A tryptophan lies exposed on the surface of Peptidase E, offering its broad indole ring at one side of a site that also spans a helix and several loops with acidic residues. Here a 93-residue minibinder is varied against that site. Every structure and every verdict on binding below is computed, and none has been measured.

Target sequence: MNYDLMKLFLTSSCIPKNLREPFLAFLGKPPEQIKLFFIPTASDVEDNKFYTCQSMDDFSAVGIDPIWYSLRFKTKEQIARELATADVVWVNGGNTFYLLDAARRTGFMEIVSKLVRDCRVMYGGTSAGSILASPTIAAAGWGGDGADKNAVGLTDLASFGFVPFTTHVHYDPAIEKDELLANKRGTPIYAVPDGCAIQVENEKIVTLGDVEIFD

Starting binder sequence: RYRGYRQPPTDEQFEYMLDFAKRLLAKRPDLTVSPDKVVEIMKANKGSPKVANALLDLMMSPDTLTAEDIEKIIRDVGGSEEDIKEFAKVYGQ

In silico complex, binder last:
Amino acid sequence: MNYDLMKLFLTSSCIPKNLREPFLAFLGKPPEQIKLFFIPTASDVEDNKFYTCQSMDDFSAVGIDPIWYSLRFKTKEQIARELATADVVWVNGGNTFYLLDAARRTGFMEIVSKLVRDCRVMYGGTSAGSILASPTIAAAGWGGDGADKNAVGLTDLASFGFVPFTTHVHYDPAIEKDELLANKRGTPIYAVPDGCAIQVENEKIVTLGDVEIFD
Amino acid sequence: RYRGYRQPPTDEQFEYMLDFAKRLLAKRPDLTVSPDKVVEIMKANKGSPKVANALLDLMMSPDTLTAEDIEKIIRDVGGSEEDIKEFAKVYGQ
């Protein structure tokens, strides 16, 4: 067992400079000893991979050599064997509906859910990867033209459910607050601006930066 | 409204991606593909972001791609038979 508690690090824009020290403190190992699998899947269908490259550099900047781990061309057995060796599984941003569909079809959802709940692996997320930690990815579809497109046609939006709240990312309180409240159901929303994060240790939740909570 | 991943890269962002590809190749001395050749292919396909994405995936996924996978990716982005042979040396050796 790699960890004493279930651990999550949920971000909007990965690990910019202001999140480096909190992230390093949260890891529990020297960064040069961290085996981090970076899951690029959500960005496979997006037009711009700059943010993905920048996220890889975020880990290099703190002394972690991230392992690019595409779910393309992998069997469920291969994913189970290889991710069981990880210290961190970090799920990148992009299209959240595409990500959930691919993660289900490959067996990634089942495998990682068990590894994280068994405290063997820390879960990290950027953008769509942070939304995936919620009970449902429905929030990725909010926001009209700015919303992720459900081109794969998912009807069941259930996701990891590591946290009991909806995670909204790239939150801009100047323009999104009313729209977010109009979409809110009974579940709390943690709205995460770029440069902010949510740390989770079992039921203990710590926000970093100006995360807004709508309860 | 945030649309970062969905908007085509700016010129500055594209230059970042080219530099990233070069730095990635420097960490892969087992790959014999010329950095200049990779940059040439990415620039020639700037209008089709999926080419840059495919090249990044190829360079980052050294042990999991078959020769058939490499051929398909390169043909899908308009690569030549010579491009296929050059990349196959890197991944199919």
């Amino acid at each position: 067992m790699n960890y004493d508690l279930m651990k999550l690090f949920l971000t909007s824009s990965c690990i910019p400079k202001n999140l480096r020290e909190p992230f390093l403190a949260f890891l529990g190992k020297p960064p040069e000893q961290i085996k981090l699998f970076f899951i690029p899947t959500a960005s496979d269908v997006e037009d711009n991979k700059f943010y993905t490259c920048q996220s890889m550099d975020d880990f290099s900047a703190v002394g972690i050599d991230p392992i690019w781990y595409s779910l393309r061309f992998k069997t469920k057995e291969q994913i189970a064997r290889e991710l069981a060796t990880a210290d961190v599984v970090w799920v990148n941003g992009g299209n959240t509906f595409y990500l959930l569909d691919a993660a289900r079809r490959t067996g990634f959802m089942e495998i990682v859910s068990k590894l994280v709940r068994d405290c063997r692996v820390m879960y990290g997320g950027t953008s769509a990867g942070s939304i995936l930690a919620s009970p449902t990815i429905a929030a990725a579809g909010w926001g009209g033209d700015g919303a992720d497109k459900n081109a794969v046609g998912l009807t069941d939006l259930a996701s990891f459910g590591f946290v009991p709240f909806t995670t909204h990312v790239h939150y801009d309180p100047a323009i999104e607050k009313d729209e977010l409240l109009a979409n809110k159901r009974g579940t709390p929303i943690y709205a995460v601006p770029d440069g902010c994060a949510i740390q989770v240790e079992n039921e203990k939740i710590v926000t970093l930066g100006d995360v807004e909570i709508f309860d | 409204r945030y649309r970062g991943y969905r908007q085509p890269p700016t010129d500055e962002q594209f230059e970042y991606m080219l530099d990233f590809a070069k730095r990635l190749l420097a960490k892969r001395p087992d790959l014999t593909v010329s950095p200049d050749k990779v940059v040439e292919i990415m620039k020639a396909n700037k209008g089709s972001p999926k080419v840059a994405n495919a090249l990044l995936d190829l360079m980052m996924s050294p042990d999991t791609l078959t020769a058939e996978d490499i051929e398909k990716i390169i043909r899908d982005v308009g690569g030549s038979e010579e491009d296929i042979k050059e990349f196959a040396k890197v991944y199919g050796q």

Each design is made from, and compared with, the best one so far, called the parent. Substitutions always refer to the binder.

What does P9T+Y16Q+M60W do to the starting design?

Prediction: A large loss. In the parent, P9 rests on target N48, Y16 lies across target F50, C53 and Q54 while hydrogen-bonding to D57, and M60 meets target W68. The new design cannot be placed reliably, so no single substitution can be blamed.

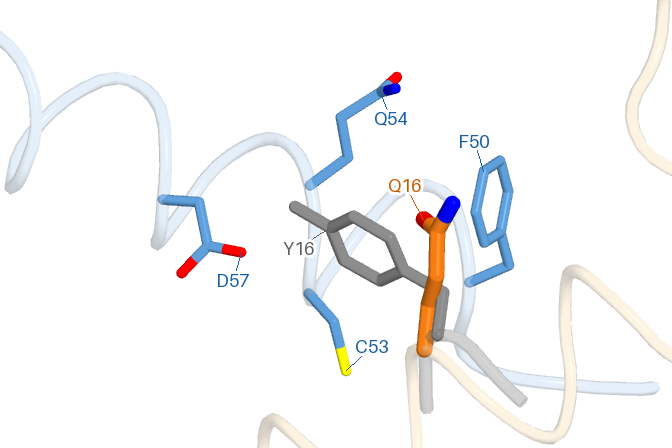
Y16Q is shown with the old side chain gray, the new one orange, and target F50, C53, Q54 and D57 blue. Throughout, dashed lines are the polar contacts of just the one model drawn; the discussion ignores those that don't recur across predictions.

How does L24E, in the first helix, fare?

Prediction: It is favored by the calculation and becomes the parent. The leucine has no steady target contact, and the glutamate sits near target D57, a like charge that does not explain the gain. The benefit may be indirect: binder R1 and K50 gain salt bridges to target E176 and D47, and binder F20 reaches target W68, although binder D57 loses its bridge to target K49.

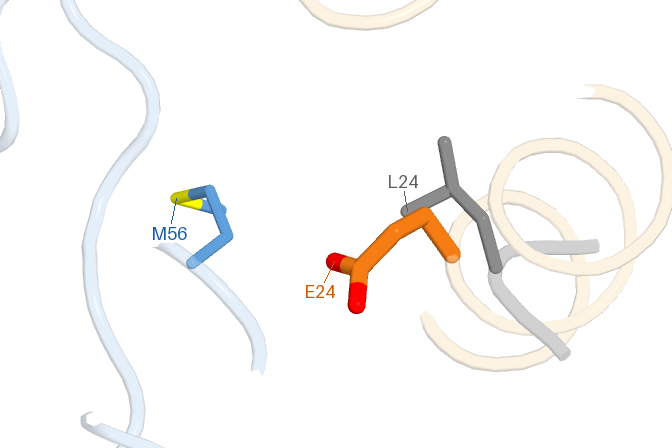
L24E is shown beside target M56.

What follows from Q13E+N53T+D63N?

Prediction: The set is expected to hurt. Binder position 13 keeps its hydrogen bond to target N48 but loses the one to Y51. T53 touches target N48 and K49 without the asparagine's bond to the E46 backbone, and N63 gives up a bond to target Q78. Any of these lost polar links could contribute.

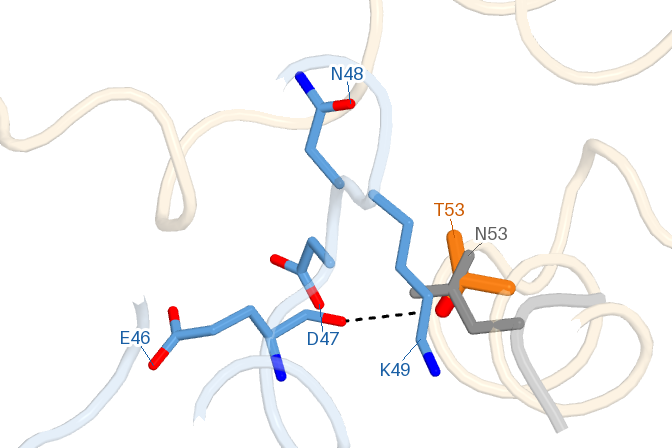
N53T is shown with target E46, D47, N48 and K49.

What is the effect of R1K+M17Q+F20V?

Prediction: It is computed to be neutral, and the parent stays. K1 trades the salt bridge with target E176 for hydrogen bonds to target G94, S127, A140, W142 and H170. Q17 adds contact with target C53, while the small V20 keeps C53 but no longer reaches M56, D57 or W68. Gains and losses may cancel.

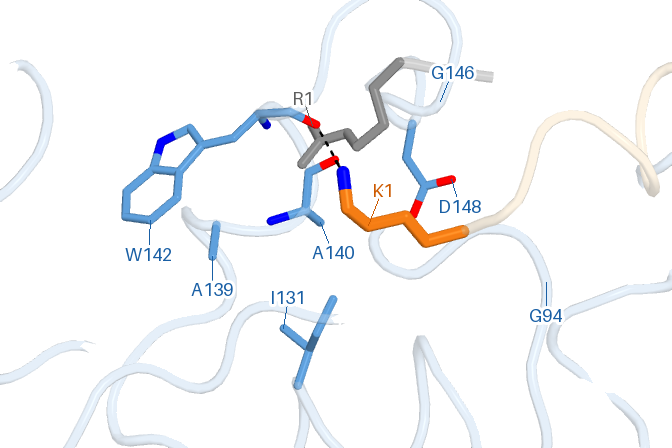
R1K is shown near target G94, A140 and W142, with the old binder laid onto the new pose.

What does P9T do alone?

Prediction: No appreciable change, so it is not kept. The threonine leaves target N48 and the binder shifts, with its R3 gaining a salt bridge to target D58 as its R1 loses the one to E176. This suggests that the earlier large loss involves Y16Q or M60W.

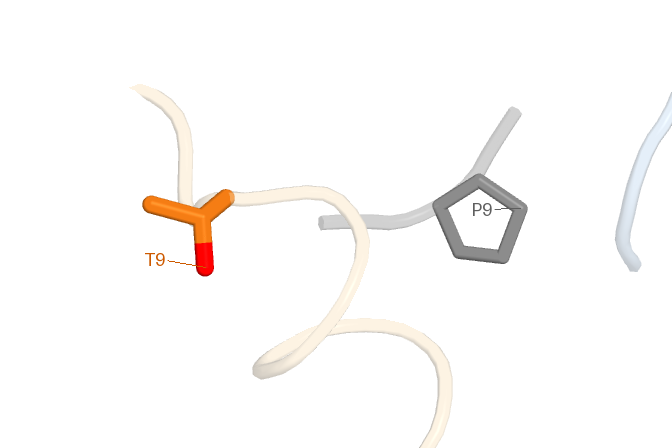
P9T is shown with the old binder laid onto the new pose.

How does Y16F+F20M+I73N compare with the parent?

Prediction: The two come out about level, and the parent remains. F16 keeps the ring contacts with target F50, C53 and Q54 but lacks the hydroxyl that bonds to D57. M20 still meets target C53 and M56, and N73 hydrogen-bonds to target R72 while staying against F73. The hydroxyl seems dispensable, at least in this company.

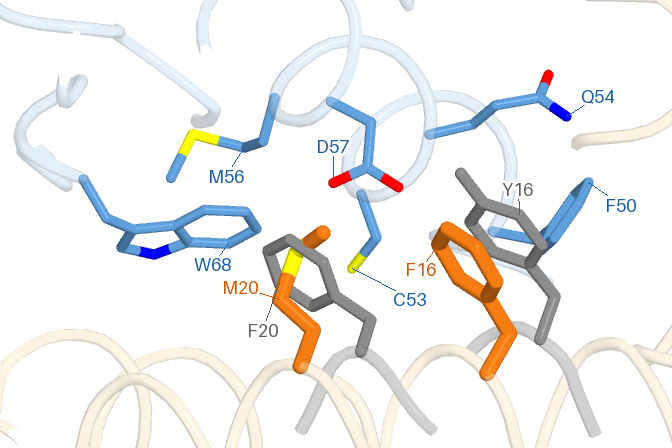
Y16F and F20M are shown with target F50, C53, Q54, M56, D57 and W68.

What comes of E24Y+P49D+L65I?

Prediction: The predicted effect is negative. Y24 gains contact with target M56 and W68, but I65 only grazes target F73, which the leucine rests against. D49 puts a carboxylate beside target D47. Charge repulsion and looser packing are plausible causes, though neither is isolated.

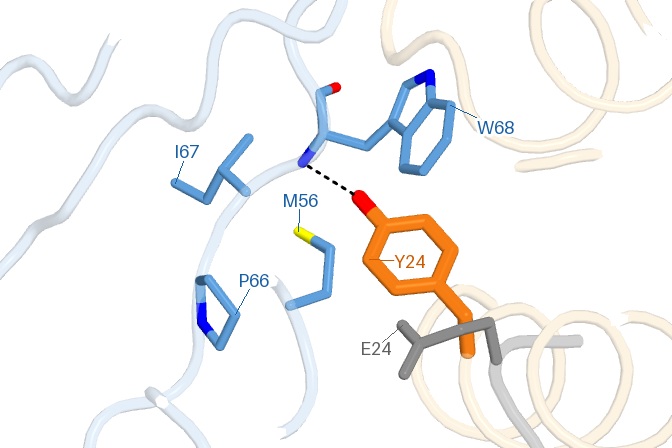
E24Y is shown with target M56, P66, I67 and W68.

Where does Y5H+Y16F+L58K leave the design?

Prediction: It is disfavored by the calculation. Binder Y5 nestles among target S43, E46, Y51, G93 and G94, pairing its backbone with those of D47 and N48. H5 retains only the E46 and N48 contacts. F16 again drops the bond to target D57, and although K58 still touches target F73, binder S61 and L65 leave that ring. The blame cannot be apportioned.

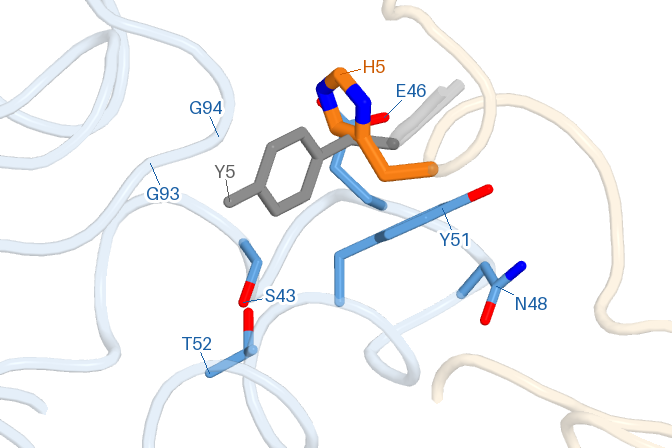
Y5H is shown among target S43, E46, N48, Y51, G93 and G94.

And what about Y5N by itself?

Prediction: It is predicted to be neutral and is not carried forward. The asparagine gives up most of the ring's packing, but hydrogen-bonds to target E46 and preserves both backbone bonds, to D47 and N48. That pairing, partly lost with histidine, may matter more than an aromatic ring.

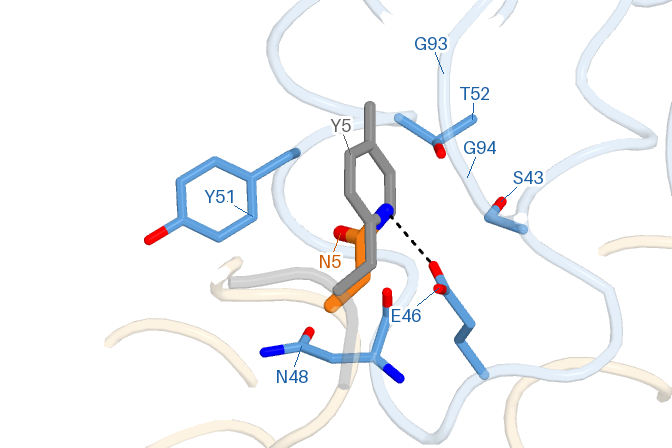
Y5N is shown among target S43, E46, N48, Y51, G93 and G94.

What happens with P49V, in the third helix?

Prediction: A predicted loss. Valine touches target D47 as proline does, so the local contact offers no explanation. Elsewhere, links to target E176, S70 and F73 disappear. Proline's rigid backbone may help position this helix, which would also fit the loss in the design containing P49D.

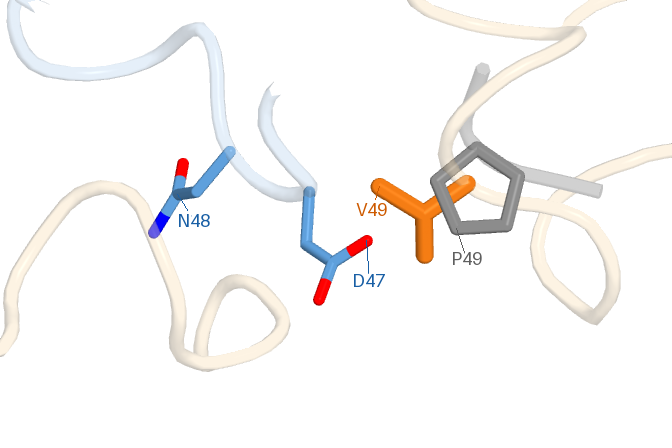
P49V is shown beside target D47 and N48.

How does the design respond to Q7E?

Prediction: The computed effect is negligible, and the parent is retained. Both residues hydrogen-bond to target N48 through their backbone, an interaction that needs no particular side chain.

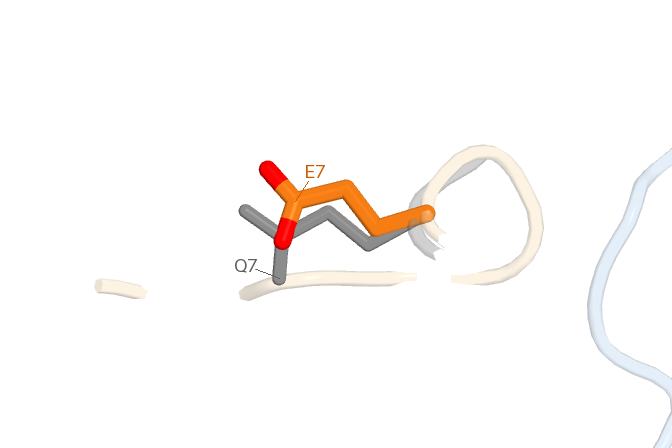
Q7E is shown with no target residue near enough to draw.

What does Q7K+Q13E+L65A bring?

Prediction: The combination is expected to help, and it becomes the parent. K7 only brushes target D47 and N48, E13 keeps hydrogen bonds to both target N48 and Y51, and A65 still touches target F73. Binder D69 joins it on that ring, while binder K50 exchanges its salt bridge to target D47 for simple packing. These mixed changes do not clearly explain the gain or single out one substitution.

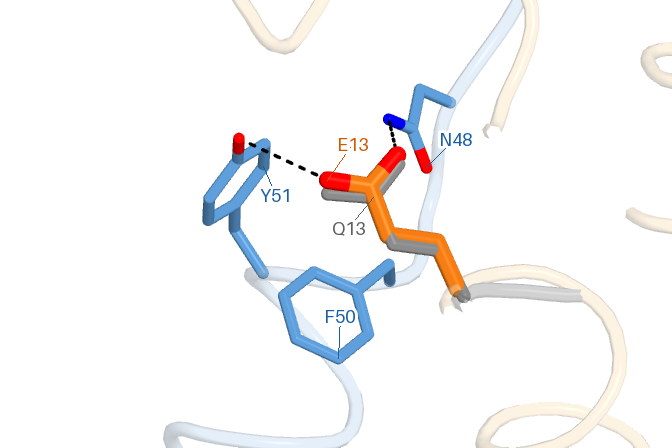
Q13E is shown with target N48, F50 and Y51.

What is the consequence of R23F?

Prediction: It is predicted to be deleterious. The arginine forms a salt bridge from the first helix to target D57, whereas phenylalanine finds no steady partner. Removing a positive charge where binder E24 approaches that aspartate probably accounts for the cost.

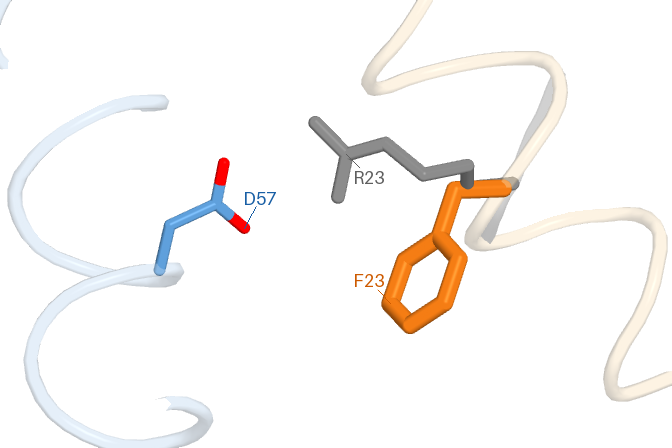
R23F is shown beside target D57.

How does Y2R, in the N-terminal loop, turn out?

Prediction: The calculation disfavors it. The arginine keeps contact with target H170 and adds a salt bridge to D148, but the binder's third helix loses contacts with target D47 and F73. A new charge pair apparently need not repay what is disturbed elsewhere.

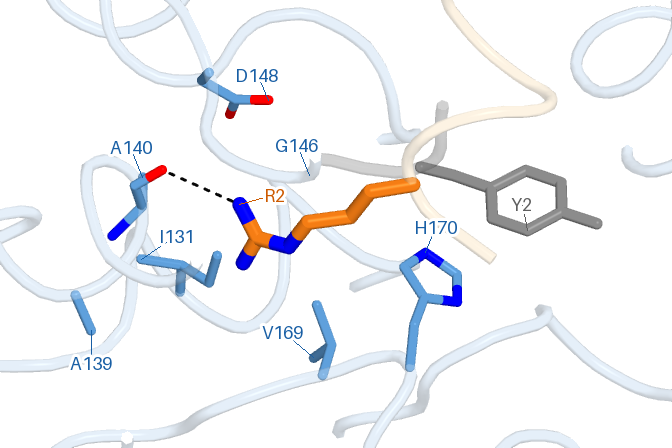
Y2R is shown near target I131, A140, D148, V169 and H170.

What should be expected of M59F?

Prediction: It is expected to hurt. Neither side chain contacts the target steadily, so the effect is presumably indirect. The rigid ring may alter packing around the third helix, where binder D57 loses contact with target F73.

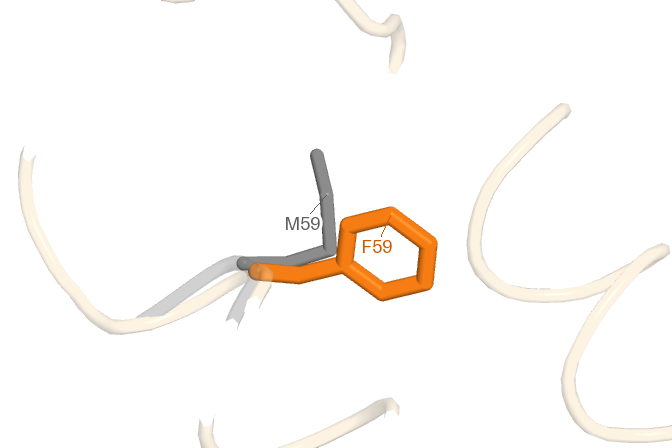
M59F is shown with no target residue near enough to draw.

What does M60Q do at the neighboring position?

Prediction: A large predicted loss. Methionine lies against target W68. Glutamine still touches it and adds hydrogen bonds to its backbone and to target K74, yet binder K50 and N53 lose contacts in the target's E46–D47 loop. A flexible nonpolar side chain probably suits the indole better than an amide, which is costly to strip of water. The design containing M60W suggests that size may count too.

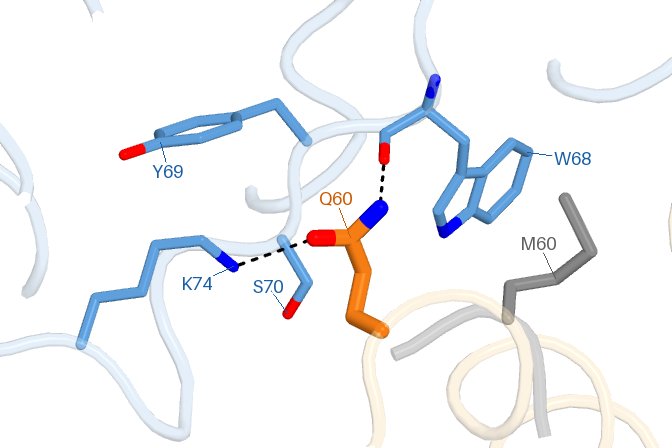
M60Q is shown with target W68, Y69, S70 and K74, with the old binder laid onto the new pose.

How does E13Y compare?

Prediction: The predicted effect is negative. Tyrosine rests on target F50 and Y51 and hydrogen-bonds to Y51, but misses the bond to target N48. Both glutamine and glutamate make that bond, so its absence is a likely contributor.

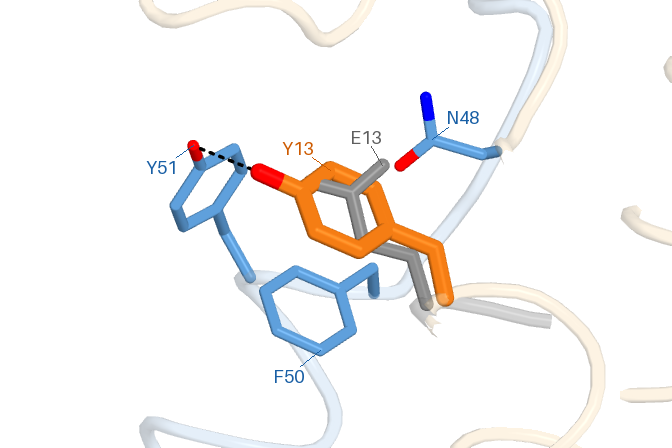
E13Y is shown with target N48, F50 and Y51.

The best design overall carries Q7K+Q13E+L24E+A65 in place of L65, a large predicted gain over the start, and its interface is modelled with confidence.

Final binder sequence: RYRGYRKPPTDEEFEYMLDFAKRELAKRPDLTVSPDKVVEIMKANKGSPKVANALLDLMMSPDTATAEDIEKIIRDVGGSEEDIKEFAKVYGQ

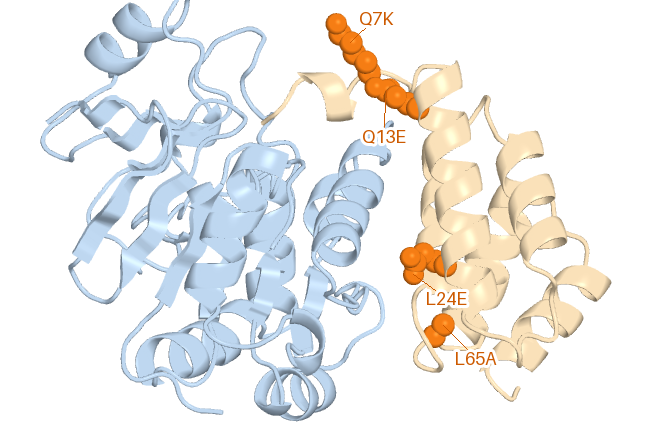
The final complex is shown with the target pale blue, the binder pale orange, and side chains that differ from the start as orange spheres.

The predictions favor a binder that covers several neighboring patches. Against target W68, they prefer flexible, nonpolar methionine at binder position 60, while binder positions 57, 58, 61, 65, 69 and 73 surround target F73. Along the target's N48–D57 stretch, they favor glutamate or glutamine at position 13 to bond with both N48 and Y51, and arginine at 23 to pair with target D57. An aromatic ring at 16 and a nonpolar residue at 20 fit here too, though these are varied only in combinations. At the target's E46–N48 loop, the preferred binder has proline at 49 and backbone pairing through position 5, where tyrosine or asparagine serves. Glutamate at 24 is favored, apparently indirectly, and positions 7 and 9 tolerate change.

The predictions argue most strongly against glutamine at 60, and also against phenylalanine at 23 or 59, tyrosine at 13, valine at 49 and arginine at 2. They do not favor adding a local hydrogen bond or salt bridge at the expense of the third helix's fit against the target.